Side-chain changes at the interface between a nanobody and the ribonuclease P protein

The starting design was a 124-residue nanobody that rested all three of its binding loops (CDR1, CDR2 and CDR3) on the ribonuclease P protein component from Gammaproteobacteria. All structures and outcomes described here were computed predictions, not experimental measurements.

Target sequence: MLGFTKRSRLLNACDYQAVFAGPTARASHPNILLLARSNDLGCPRLGLVIAKKNVRQACQRNRIKRVIRESFRHQQDYIGSIDVIVLARRNLDQLSNPELFQLLSKQWRRLHKSQNKHDKADRISAQS

Starting design: QVQLQESGGGLVQAGGSLRLSCAASGRASSLLGMGWFRQAPGKEREFVAAVDFVLEEPYYADSVKGRFTISRDNAKNTVFLQMNSLKPEDTAVYYCAGATRYGDVSRLGLYNYWGKGTQVTVSS

Folding the sequences together gives this model.
Amino acid sequence: MLGFTKRSRLLNACDYQAVFAGPTARASHPNILLLARSNDLGCPRLGLVIAKKNVRQACQRNRIKRVIRESFRHQQDYIGSIDVIVLARRNLDQLSNPELFQLLSKQWRRLHKSQNKHDKADRISAQS
Amino acid sequence: QVQLQESGGGLVQAGGSLRLSCAASGRASSLLGMGWFRQAPGKEREFVAAVDFVLEEPYYADSVKGRFTISRDNAKNTVFLQMNSLKPEDTAVYYCAGATRYGDVSRLGLYNYWGKGTQVTVSS
């Protein structure tokens, strides 16, 4: 199970900062935030921010990270060419693994739609 | 760049309330977080409260949780610190801070813009 050839992880602080400073898509939920920026790589990359302030127990942070990575791997072709940061909000650890997978599935769809709206707006601006 | 201007400090009796304001100007839209730190004479500057602008979540030091409330106005240029049930231990210079990098809003080293500070004095 090696996604290393596609470079599926954000590598450094600059990659994260680029997404924070100039996002092109977002999907928001009371317990989780997905923030993304289009890239030119032809594949998605994933970054995680599962802060102790929002998920206190280390075992819960590790569980949540595993579920997010697994969900991302299943959705790579659908997500598209974007760098995505998944951020925990409060109470995310109250969701079970099935609930987390279902939530993330919905958020990948919302994120994809948000990126499509952004891409359409960019094409219209460039034609003007 | 970003300029931060505090207001609302002053003298108040123990048990009283005070509201601090911090207005951001310049490239204020570049801020990913804003918060309040305080420094009593002879002590290190310590975290009080902050808003993470990405997550849209407030955070508080344990010593002020339940008594202080941080909020952001709709224009997103100003944060407020409502300080209730003030104690003499709350006496300090309160500094507004702003960050253009994302990170732990409770950490002093995150912040690259600072106000001049406003004195809060709580009399016993």
């Amino acid at each position: 199970m090696l996604g290393f050839t596609k470079r599926s992880r954000l590598l450094n602080a600059c990659d994260y900062q680029a997404v924070f400073a100039g996002p092109t898509a977002r999907a928001s939920h009371p317990n989780i935030l997905l923030l993304a920026r289009s890239n030119d790589l032809g594949c998605p990359r994933l970054g995680l921010v599962i802060a102790k302030k929002n998920v206190r127990q280390a075992c819960q942070r590790n569980r949540i990270k595993r579920v997010i990575r697994e969900s991302f791997r299943h959705q790579q072709d659908y997500i598209g060419s974007i760098d995505v940061i998944v951020l925990a909000r409060r109470n995310l650890d109250q969701l079970s693994n099935p609930e987390l997978f279902q939530l993330l599935s919905k958020q990948w769809r919302r994120l994809h739609k948000s990126q499509n709206k952004h891409d359409k707006a960019d094409r219209i601006s460039a034609q003007s | 760049q970003v300029q931060l201007q505090e207001s609302g400090g002053g003298l108040v009796q123990a048990g009283g309330s005070l509201r601090l304001s911090c207005a951001a100007s310049g490239r204020a839209s570049s801020l990913l977080g804003m918060g309040w730190f305080r420094q009593a004479p002879g002590k290190e500057r310590e975290f009080v409260a902050a808003v993470d602008f990405v997550l849209e979540e407030p955070y508080y030091a344990d010593s002020v949780k339940g008594r202080f409330t941080i909020s952001r106005d709709n224009a997103k240029n100003t944060v407020f610190l409502q300080m209730n049930s003030l104690k003499p231990e709350d006496t300090a210079v309160y500094y507004c801070a702003g960050a253009t990098r994302y990170g732990d809003v409770s950490r002093l080293g995150l912040y690259n813009y600072w106000g001049k500070g406003t004195q809060v004095t709580v009399s016993s």

Residues were numbered sequentially along each chain, not by an antibody scheme. The binder's Leu32 (CDR1), Val54 (CDR2) and Tyr102 (CDR3) gathered around target Phe20. Tyr102 also touched target Leu87, while binder Leu55 lay against target Leu33 and Leu87. Around this nonpolar patch, binder Glu57 and Tyr59 hydrogen-bonded to target Asn54, and CDR3 made backbone hydrogen bonds with target Gln17 and a salt bridge from Asp104 to target Lys53.

As a result of V54I + L55Q, both in CDR2, the first design gained predicted affinity. The larger Ile54 kept target Phe20, reached Leu35 and made a backbone hydrogen bond with Arg26. Gln55 traded the leucine's packing for additional hydrogen bonds to target Arg89 and the Ala88 backbone. Binder Glu56 paired with target Arg26, Glu57 moved from target Asn54 to Arg89, and the Asp104 salt bridge disappeared. Neither change could be credited alone, and both were carried forward as the running best.

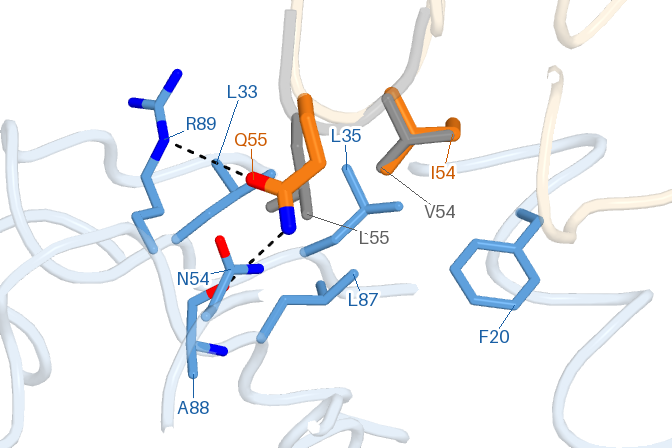
V54I + L55Q beside target Phe20, Leu33, Leu35 and Arg89, with old side chains in gray, new ones in orange and target residues in blue. The close-ups each come from a single predicted structure, whose polar contacts are dashed; the text goes by what most predictions agree on, which may be fewer bonds.

The next design, Q55I + Y102D, was predicted to reduce binding sharply, and it could not be placed reliably on the target. Isoleucine lacked the hydrogen-bonding amide of Gln55, while aspartate replaced the ring that had covered target Phe20 and Leu87. A charge on that nonpolar surface was a plausible cause, although the two effects were not separated.

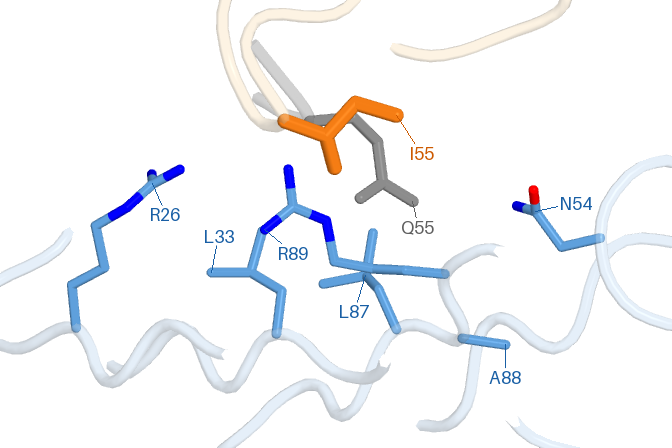
Q55I, laid onto the earlier design's pose, near target Leu33, Ala88 and Arg89.

When L32K was applied alone, binding was expected to weaken greatly, and no dependable complex emerged. Leu32 had rested against target Phe20, so the charged lysine probably made a poor neighbour for that aromatic ring.

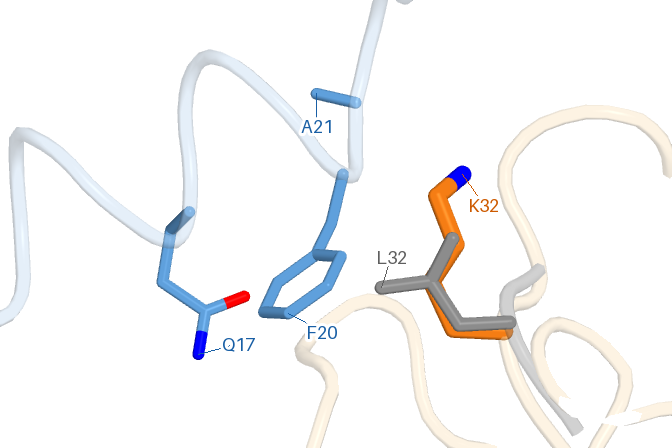
L32K near target Gln17, Phe20 and Ala21.

With L32K + I54W + E57Q included, the binder was predicted to fall far short of the running best, again without a trustworthy placement. The changes altered two residues touching target Phe20 and removed the charge paired with target Arg89. Because L32K alone had been so damaging, this design said little about its companions.

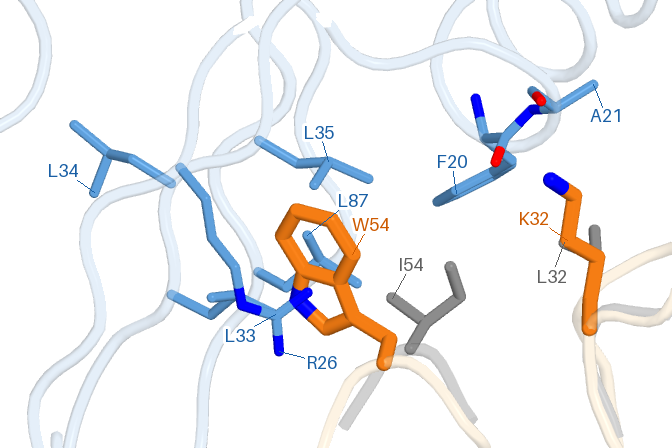
I54W and L32K, laid onto the earlier design's pose, near target Phe20, Arg26 and Leu35.

For E57Q by itself, the model expected binding to hold at about the same level. Glu57 had formed a salt bridge with target Arg89, whereas the neutral Gln57 only grazed target Asn54, Arg89 and Arg90. The bridge apparently added little, as is common when water competes for charged groups. The running best was kept.

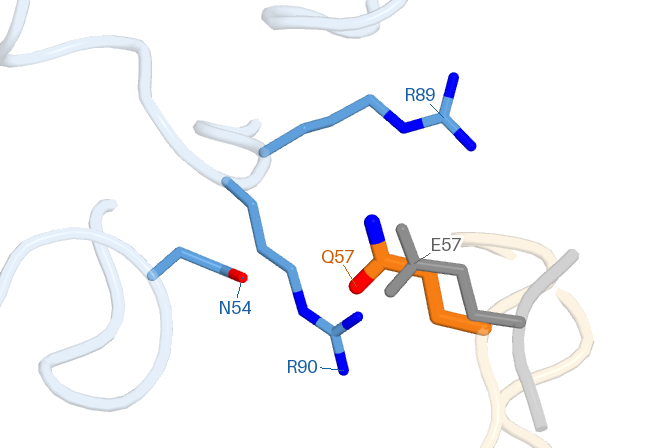
E57Q beside target Asn54, Arg89 and Arg90.

As a result of I54L + T100K + R101V, much of the predicted affinity was lost, along with any well-defined complex. Ile54 had touched target Phe20 and Leu35. In CDR3, Thr100 had made a backbone hydrogen bond with target Gln17, which Arg101 scarcely reached. Altered branching at position 54 or the shifted positive charge might have been responsible, but the contacts did not settle the matter.

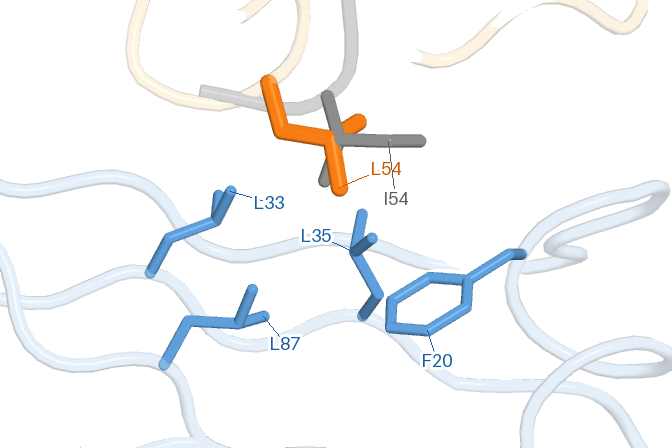
I54L among target Phe20, Leu33, Leu35 and Leu87.

The combination Q55L + E57Q + R101L was examined next and was predicted to enhance binding. Leu55 returned to target Leu33 and Leu87, keeping the backbone hydrogen bond with Arg89. Gln57 now lay along target Arg89 and Arg90 and hydrogen-bonded to Asn54 and the Arg90 backbone, while Leu101 settled against target Gln17. Elsewhere, binder Glu56 switched from target Arg26 to Arg89, Pro58 gained a backbone hydrogen bond with target Arg90, and Tyr59 bonded to target Asn54. Binder Leu32 lost its contact with target Phe20, and Ile54 its bond with target Arg26. Since E57Q alone had been neutral, the gain probably came from one or both leucines or from the combination. This design became the running best.

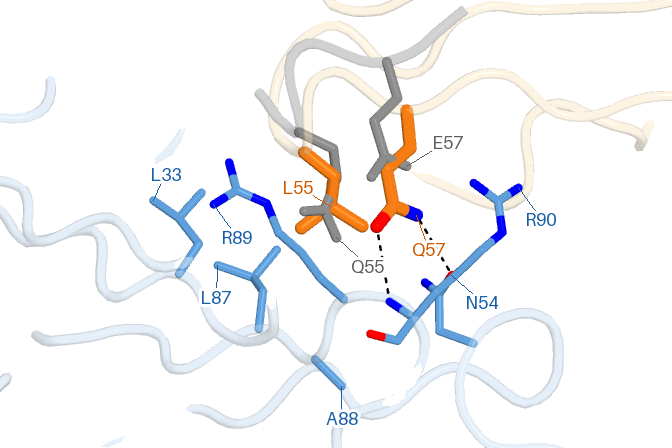
Q55L and E57Q beside target Leu33, Asn54, Leu87, Arg89 and Arg90.

When I54W was applied to it, binding was expected to strengthen. Isoleucine had reached only target Phe20 and Leu35, but tryptophan also spread over Pro23, Arg26 and Leu33. It hydrogen-bonded to the backbone of target Phe20 and made a backbone hydrogen bond with Arg89. Binder Leu32 regained target Phe20, and Tyr102 replaced Thr100 as the backbone partner of target Gln17. The indole appeared to suit this site by offering both a broad nonpolar face and a hydrogen-bond donor. The change, earlier tested only in a design containing L32K, was carried forward.

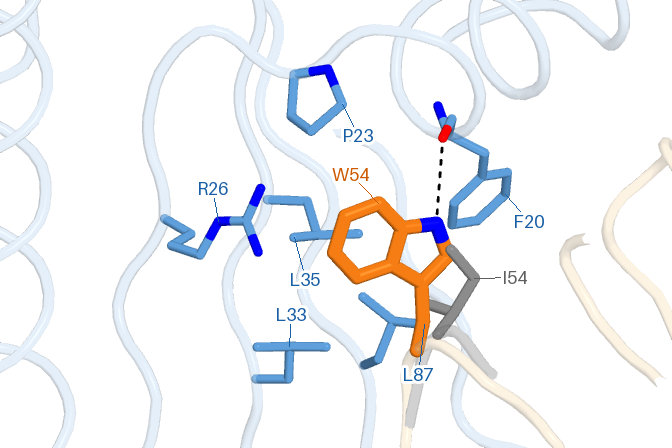
I54W among target Phe20, Pro23, Arg26, Leu33 and Leu35.

With L101W included, the binder was predicted to underperform the running best. Trp101 kept the contact with target Gln17 and added Ala13, and binder Thr100 recovered its backbone hydrogen bond. However, binder Glu56 lost its salt bridge with target Arg89. That loss or the bulk of the ring may have outweighed the added packing, and Leu101 was retained.

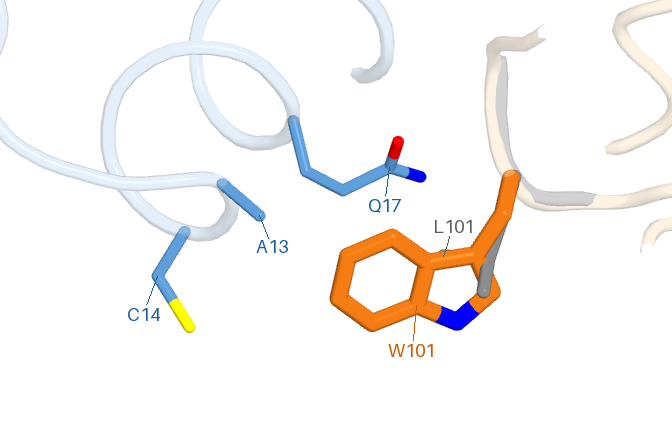
L101W near target Ala13, Cys14 and Gln17.

For Y59R + L101R, the model expected binding to fall steeply and found no convincing arrangement of the two proteins. Tyr59, in CDR2, had leaned on target Lys53 and hydrogen-bonded to Asn54, while Leu101 had touched target Gln17. Two added positive charges may have been repelled by a surface already rich in lysine and arginine.

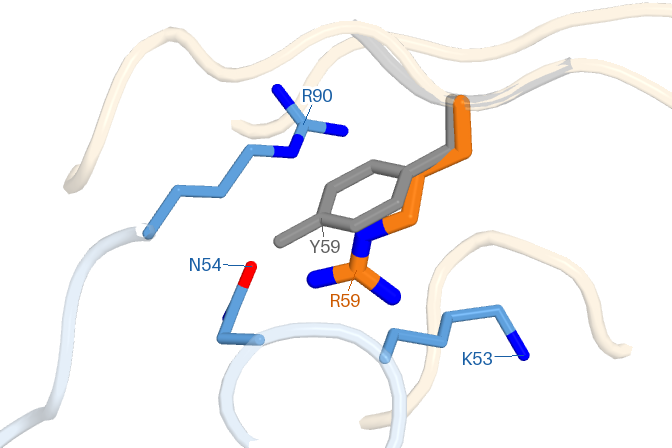
Y59R, laid onto the earlier design's pose, near target Lys53, Asn54 and Arg90.

As a result of L32K + L55H, predicted affinity dropped heavily and the binder's position became uncertain. The leucines touching target Phe20, Leu33 and Leu87 both gave way to more polar residues. Given the earlier cost of L32K, the share due to histidine could not be judged.

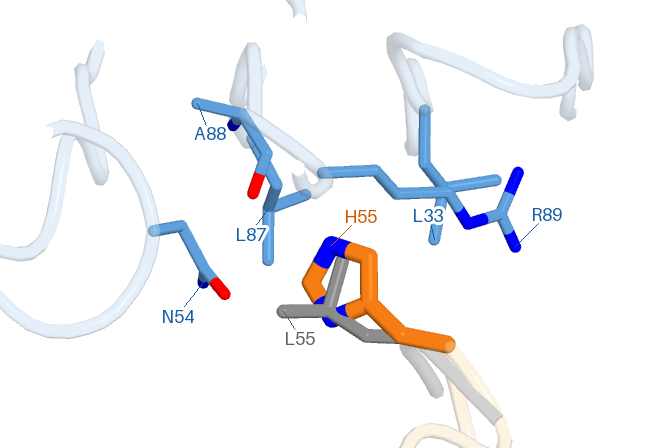
L55H, laid onto the earlier design's pose, near target Leu33, Leu87 and Arg89.

Another design combined L55F + Y102E + S106D, and the prediction was for greatly reduced binding, with no reliable complex. Phenylalanine may have crowded the space Leu55 had occupied at target Leu33 and Leu87, and glutamate replaced the ring beside target Phe20 with a charge. Ser106, in CDR3, had hydrogen-bonded to target Lys53. An aspartate there might have attracted the lysine, but any such benefit did not rescue the design.

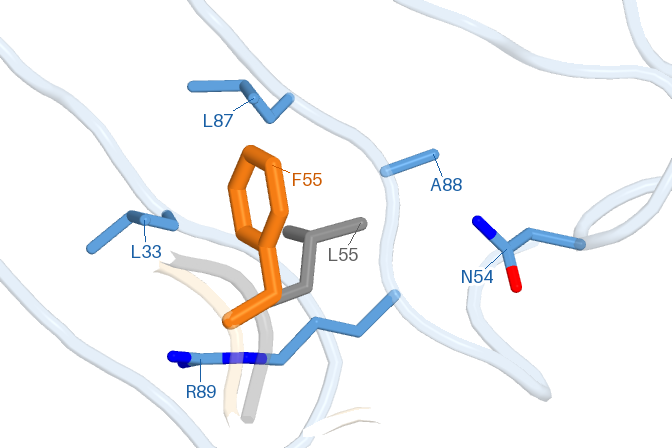
L55F, laid onto the earlier design's pose, near target Leu33, Leu87 and Arg89.

When Y102S was applied alone, binding was expected to weaken severely, and the binder had no settled placement. Serine could in principle have kept the backbone hydrogen bond with target Gln17, but it was too small to cover Phe20 and Leu87. This suggested that losing the ring was costly even when no charge was introduced.

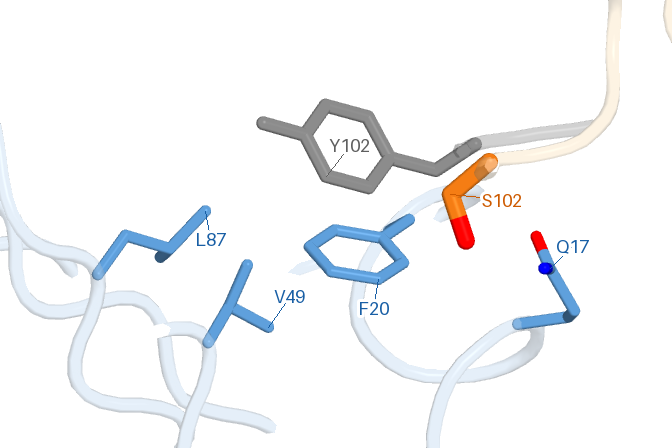
Y102S, laid onto the earlier design's pose, near target Gln17, Phe20, Val49 and Leu87.

With L32P + L55D + D104E included, the binder was predicted to trail the running best by a wide margin and could not be positioned with confidence. Proline may have distorted CDR1 near target Phe20, and aspartate brought a charge to the site facing target Leu33 and Leu87. Asp104 had only brushed target Lys53, making its conservative replacement the least likely cause.

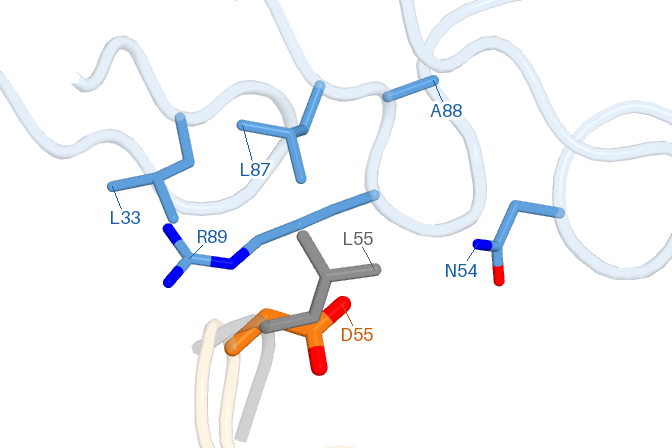
L55D, laid onto the earlier design's pose, near target Leu33, Leu87 and Arg89.

For L55I + Y59H + Y102F, the model expected a large fall in binding and gave no credible complex. Isoleucine altered the branching against target Leu33 and Leu87, histidine shortened the reach toward target Lys53 and Asn54, and phenylalanine removed the hydroxyl from the ring facing target Phe20. The contacts did not reveal which of these modest changes mattered.

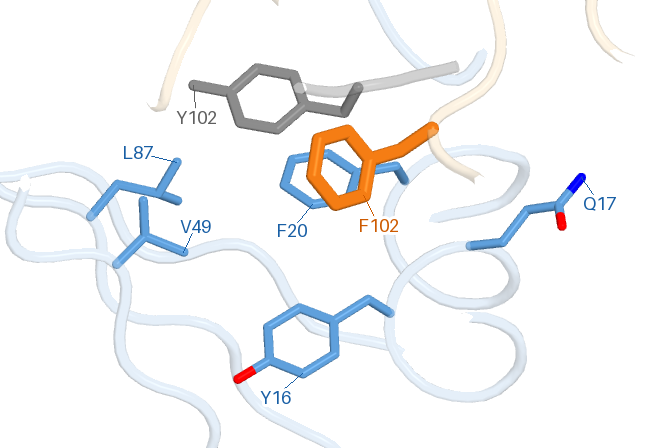
Y102F near target Tyr16, Gln17, Phe20, Val49 and Leu87.

The best design overall was the one obtained with the single change I54W. It differed from the start by V54W + E57Q + R101L and was predicted to bind far better, with a confidently modelled interface.

Final design: QVQLQESGGGLVQAGGSLRLSCAASGRASSLLGMGWFRQAPGKEREFVAAVDFWLEQPYYADSVKGRFTISRDNAKNTVFLQMNSLKPEDTAVYYCAGATLYGDVSRLGLYNYWGKGTQVTVSS

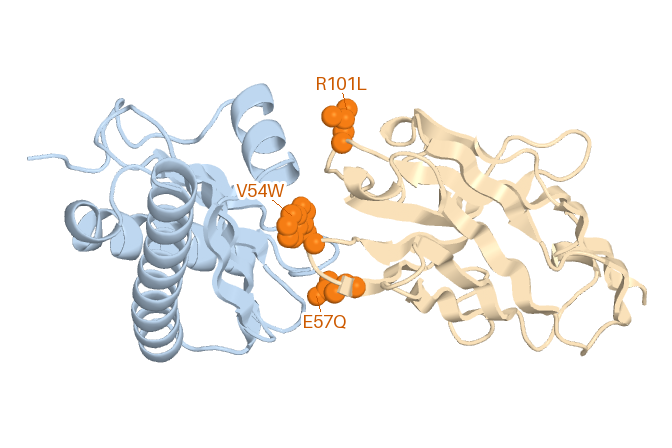
The whole final complex, with the target in pale blue, the binder in pale orange and the side chains that differ from the start as orange spheres.

The predictions favored a binder that covered the target's nonpolar patch of Phe20, Leu33, Leu35 and Leu87. Single changes supported a broad tryptophan at binder position 54, a nonpolar leucine at 32 and an aromatic tyrosine at 102. Leucine at 55 was supported only in combinations, and leucine at 101 fared better than the bulkier tryptophan. At the polar rim, the favored design met target Lys53, Asn54, Arg89 and Arg90 with an acidic Glu56 and the neutral hydrogen-bonding residues Gln57, Tyr59 and Ser106, although none was shown to help alone. The predictions argued against lysine at 32 and a small polar residue at 102 and, less directly, against acids on the nonpolar patch, extra positive charge near the basic rim, and assuming that similar side chains were interchangeable.